Substitutions in a minibinder against a DUF1810 protein

The target was a bacterial DUF1810 domain-containing protein, possibly a single domain of it.

Target sequence: MNLFEEFVTSQAPVWDDVLRELRTGRKVTNWIWWVFPQLEALGRSPRARHFGLGGVDEAADYLAHPVLGPRLEQTAGLLLDHAGTDPEDILGPVDALKVRSCMTLFEAVPDAPPVFAEVLGQMYGGTRCPVTQGALGSGTNKSTR

Starting 63-residue minibinder: MSEKKREFLEAIENYEPKDELEIMGLQDMLDELKDDELTPEEAREHQAAINAKAEAVRRRALQ

The site combined nonpolar target residues (W33, L42, P93, V94, L97) with basic ones (R44, R47, K98, R100) and the acidic E88 and D95. The starting binder met most of these with helix 2, while helix 3 reached P93 and E88. All structures and outcomes here came from computation, with predicted scores standing in for measured affinities. Each round altered the best design so far, called the reference, and was compared with it. Substitutions always refer to the binder.

1. L21F was predicted to bind far worse. The leucine, in helix 2, had rested against target L42 and R44, and with phenylalanine the binder could not be placed reliably. Both side chains are hydrophobic, so the larger, rigid ring may have been the wrong shape.

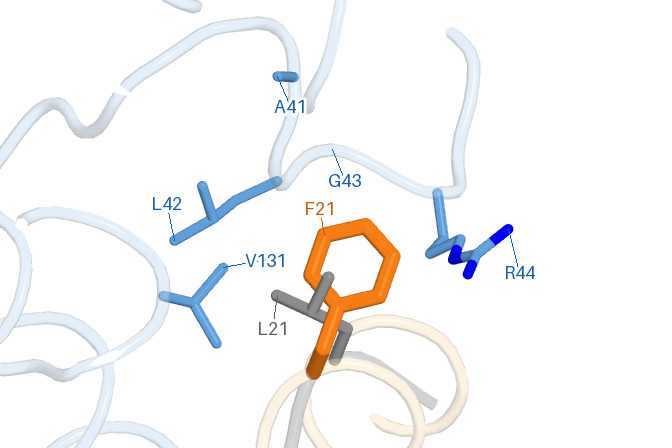
L21F near target L42, R44 and V131, with the old side chain gray, the new one orange and target residues blue. The close-ups each come from a single predicted structure, whose polar contacts are dashed; a bond that most other predictions lack is treated as absent in the text.

2. R58K raised computed binding sharply and gave a new reference. Both side chains formed a salt bridge from helix 3 to target E88, while binder D35 lost its bridge to target R47. These contacts did not explain the gain.

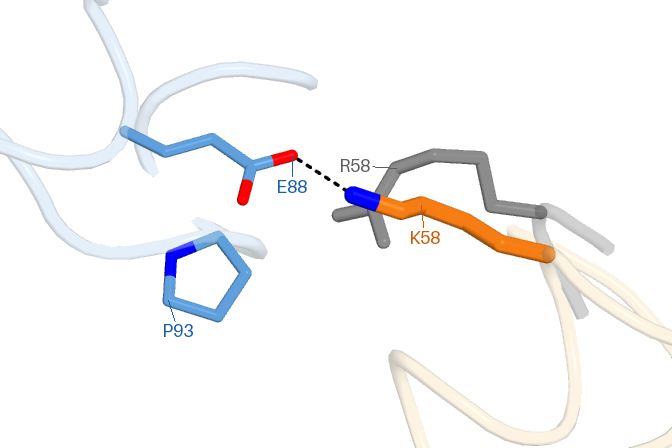
R58K beside target E88 and P93.

3. D35L was predicted to be neutral, and the reference stayed. The aspartate in helix 2 had only grazed target N30. Leucine also brushed target W33, W34 and R47, and binder L21 gained contact with target V131, but these additions were apparently too small to matter.

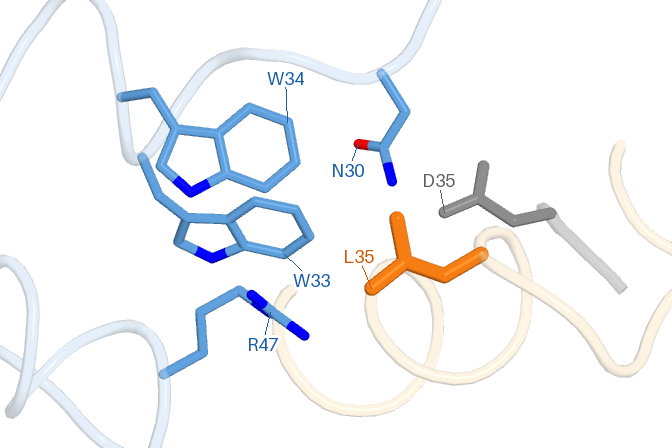
D35L with target N30, W33, W34 and R47.

4. K18Q was favored by the calculation and carried forward. Neither residue at this loop position made a lasting target contact. Removing a positive charge may have suited a site rich in basic residues, though no direct interaction showed this.

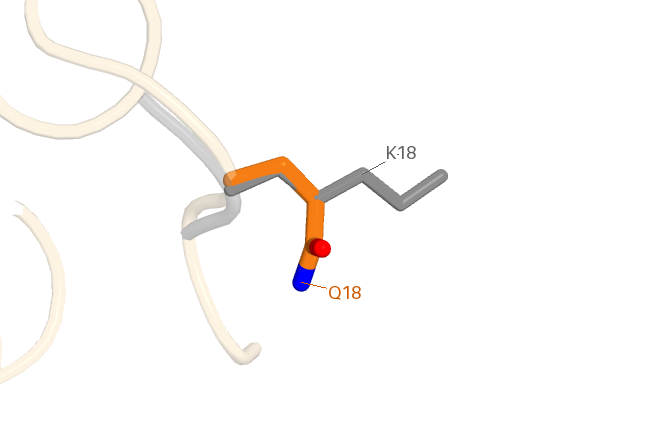
K18Q, with no target residue close enough to draw.

5. E20M, L21I and E22K together sent computed binding far down. In helix 2, E20 had touched target L97 and paired with R100, L21 had met target L42 and R44, and E22 had no steady partner. The variant had no dependable placement. Losing acids and adding a lysine plausibly clashed with the basic site, but the individual effects could not be separated.

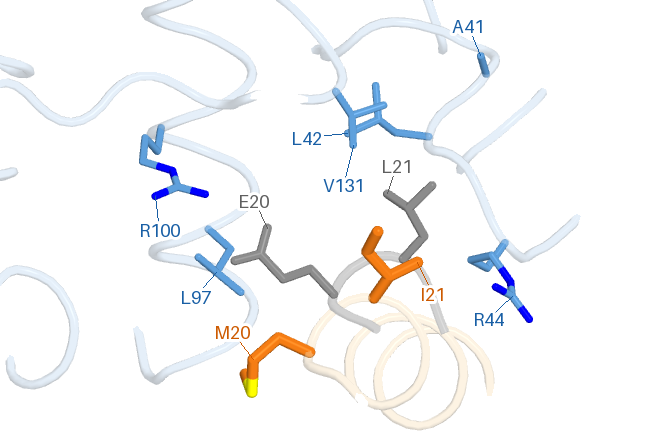
L21I and E20M near target L42, R44, L97 and R100.

6. M24S was far inferior by the score. Methionine had extended from helix 2 against target V94, L97 and K98, whereas serine only skimmed target R44, V94 and K98. Binder E20 lost its bridge to target R100, and binder N51 and A54 left target P93. A new bridge from binder E32 to target R47 did not compensate. The short, polar serine probably left a nonpolar patch uncovered and let the binder shift.

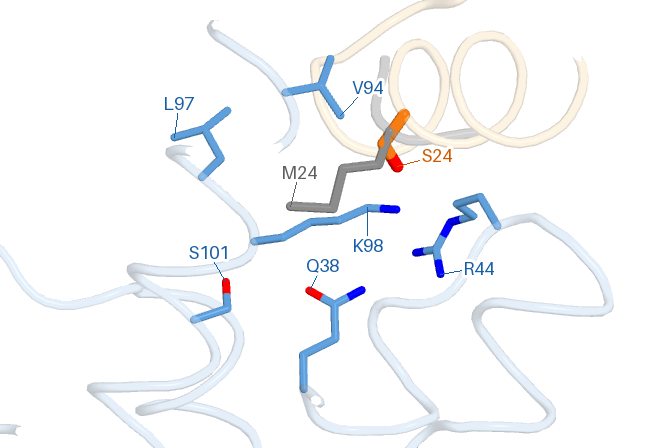
M24S among target R44, V94, L97 and K98.

7. E20Y was predicted to be strongly deleterious. Tyrosine kept the contact with target L97 but, being uncharged, could not keep the salt bridge to R100. Helix 3 also lost its contacts with target P93 and E88, suggesting that the glutamate helped position the whole binder.

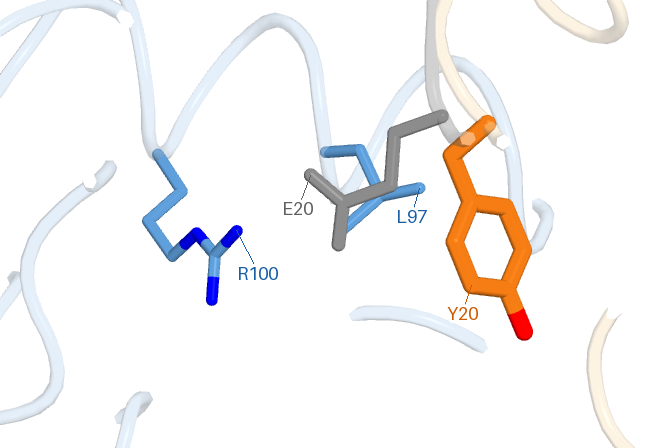
E20Y beside target L97 and R100.

8. With K58R, computed binding went down. The salt bridge to target E88 persisted, so the contacts again offered no explanation. This reversal agreed with round 2 in favoring lysine, although the difference was smaller.

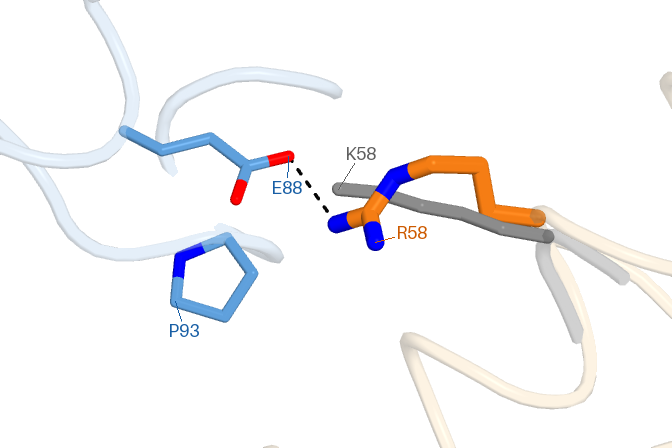
K58R beside target E88 and P93.

9. The calculation strongly disfavored A54I. Isoleucine still lay against target P93, and binder L21 gained target V131, but N51, a turn away in helix 3, lost its own contact with P93. The bulkier, branched side chain may have propped the helix away from the proline.

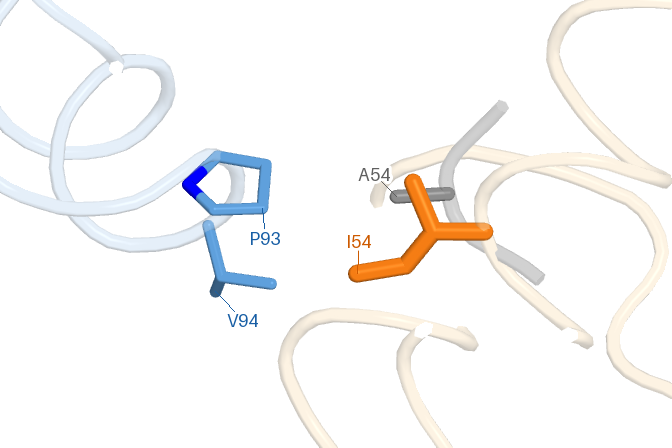
A54I with target P93 and V94.

10. D28E, D31F and K58S were predicted to bind far worse as a set. In helix 2, D28 had hydrogen-bonded to target W33 and S45 and paired with K98, while D31 had contacted target N30 and W33, close to the like-charged D95. K58 had paired with target E88. No trustworthy complex emerged, and the longer acid, the added ring or the lost positive charge could each have been responsible.

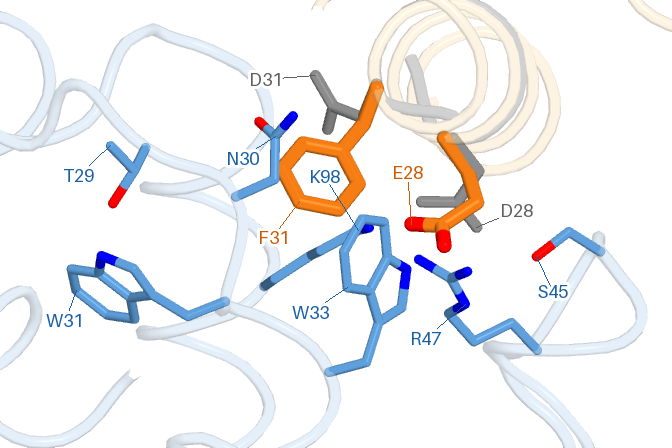
D28E and D31F, laid onto the earlier design's pose, near target N30, W33, S45 and K98.

11. Combining L21F, M24Q and D35Y lowered computed binding greatly. L21 had covered target L42 and R44, M24 had covered target V94, L97 and K98, and D35 had only brushed target N30. The variant's position was uncertain. L21F alone had produced the same result in round 1, so little could be learned about the other substitutions.

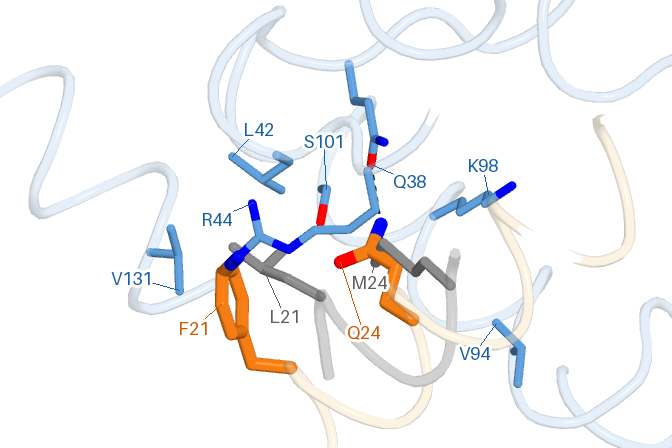
M24Q and L21F among target L42, R44, V94 and K98.

12. E20Y with M24L was far inferior by the score. The pair removed the acid facing target R100 and put a branched side chain where methionine had met target V94, L97 and K98, leaving no reliable bound arrangement. Since E20Y was already costly alone, leucine at position 24 could not be judged.

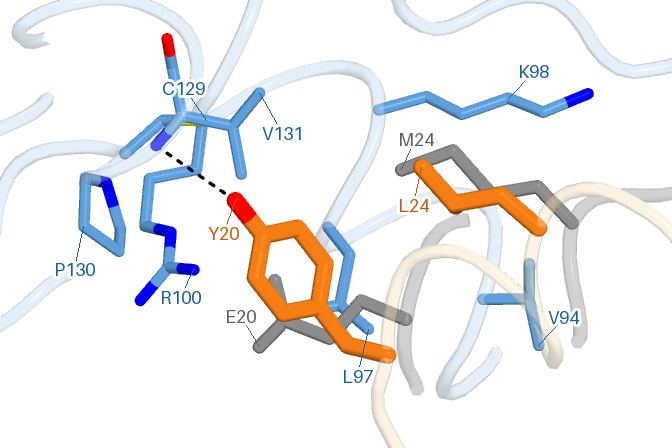
M24L and E20Y near target V94, L97, K98 and R100.

13. D35L with I50V was predicted to bind better and became the reference. L35 lightly touched target N30 and R47, and V50 in helix 3 grazed target V94 as isoleucine had. Binder E32 gained a salt bridge to target R47, a possible source of the improvement. D35L had been neutral on an earlier reference, which pointed toward I50V or the combination, but I50V was never tried alone.

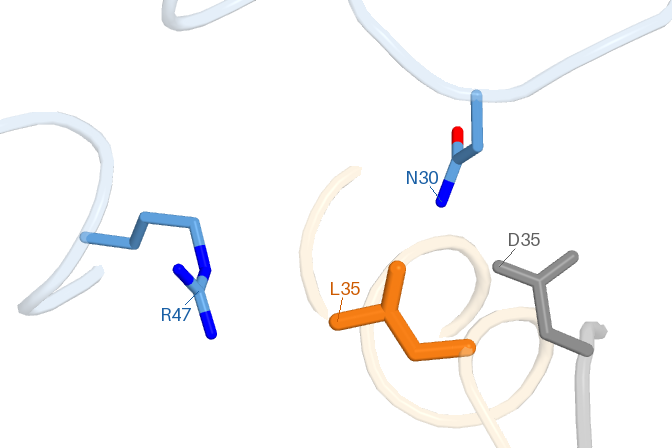
D35L beside target N30 and R47.

14. A11L left computed binding about the same and was not kept from this round. Neither side chain at this helix 1 position engaged the target steadily, consistent with room for extra bulk outside the interface.

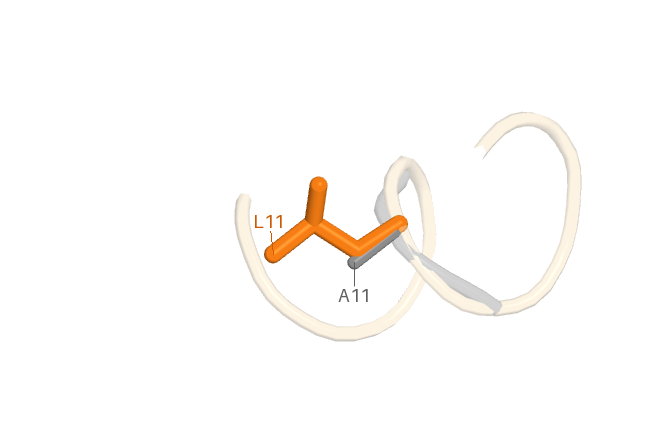
A11L, with no target residue within drawing range.

15. N51M was predicted to be highly deleterious. Asparagine had sat against target P93, and with methionine the binder's placement became unreliable. As at position 54, a bigger hydrophobic side chain may have prevented close approach to the proline, although the loss of the polar amide could also have mattered.

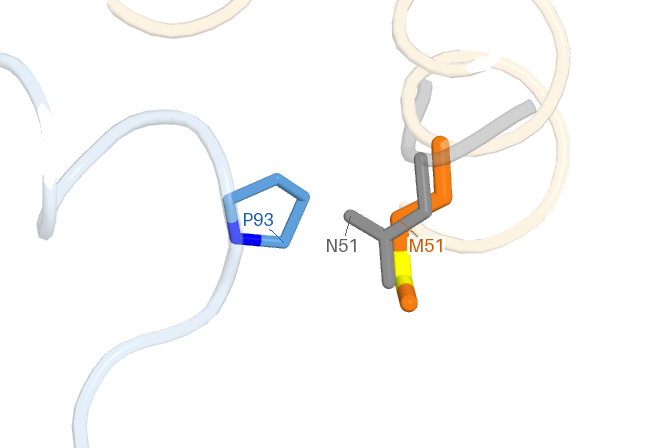
N51M next to target P93.

16. M24P, D31E and E32S together were heavily disfavored by the calculation. M24 had covered target V94, L97 and K98, D31 had met target N30 and W33, and E32 had paired with target R47. The new contacts could not be established. Proline lacks the backbone NH needed for helical hydrogen bonding and may have distorted helix 2, but its effect was confounded with lengthening one acid and removing another.

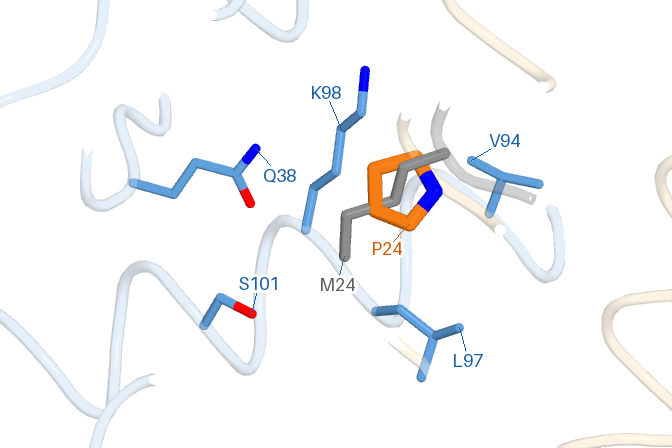
M24P among target V94, L97, K98 and S101.

17. With E10D, A11L and M29L, computed binding went up, and all three entered the reference. Positions 10 and 11 in helix 1 still had no steady target contact, while L29 in helix 2 newly brushed target R44 and S45. Binder Q27, D28 and E32 gained packing against target K98, A48 and W33, respectively, and binder I23 lost target V94. Helix 2 may have settled more closely overall. A11L alone had been neutral, but no single substitution could be credited.

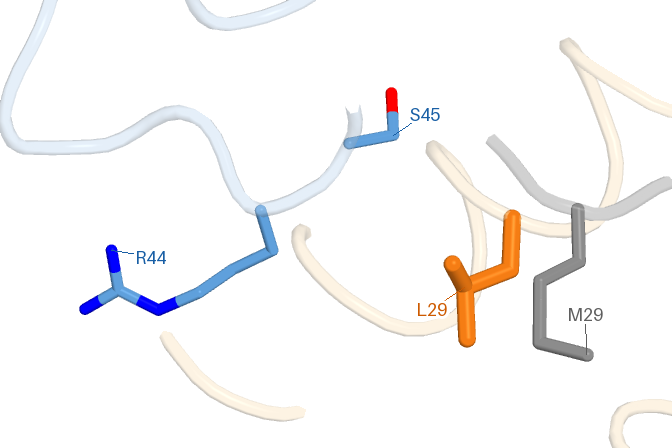
M29L beside target R44 and S45.

18. E20L with K58N was predicted to bind much worse. E20 had paired with target R100 and K58 with target E88. Neither uncharged replacement could form a salt bridge, a likely reason why no convincing complex was found, though their shares of the loss were unknown.

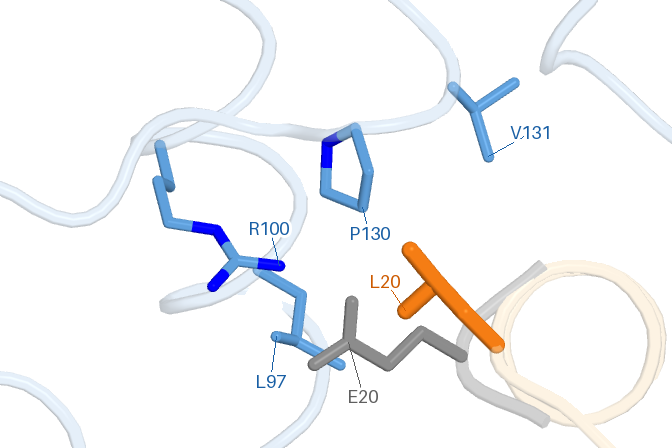
E20L near target L97, R100, P130 and V131.

19. M24Y drove computed binding steeply down. Methionine had fitted against target V94, L97 and K98, whereas the tyrosine variant had no well-defined placement. Taken with M24S, this suggested that the patch suited a flexible, nonpolar side chain, longer than serine and slimmer than an aromatic ring.

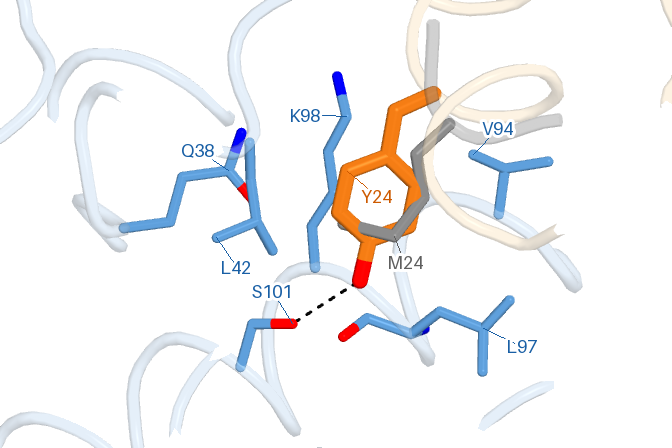
M24Y among target L42, V94, L97 and K98.

The best design overall came from round 17. It carried E10D, A11L, K18Q, M29L, D35L, I50V and R58K, was predicted to bind far better than the start, and had a confidently modelled interface.

Final sequence: MSEKKREFLDLIENYEPQDELEIMGLQDLLDELKLDELTPEEAREHQAAVNAKAEAVKRRALQ

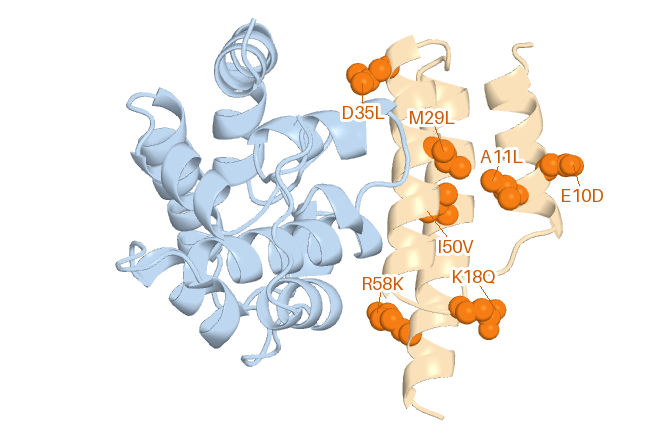
The final complex, with the target pale blue, the binder pale orange and side chains that differ from the start as orange spheres.

The predictions favored a helix 2 that offered acids to the target's basic residues and aliphatic side chains to its nonpolar patches. Single substitutions gave the clearest support to glutamate at 20 against target R100, leucine at 21 against target L42, and methionine at 24 against target V94, L97 and K98. In the final model, binder D28 also paired with target K98, binder E32 and D36 with target R47, and binder Q27, D31 and L35 added packing around target V94 or W33, though the need for each was not established.

On helix 3, the calculation preferred compact N51 and A54 against target P93, and lysine over arginine at 58 opposite target E88. It disfavored aromatic rings at 20, 21 and 24, serine at 24, larger hydrophobic residues facing P93, and every variant lacking the charge at 20 or 58. Predicted gains came from keeping the central residues and making mostly conservative substitutions around them.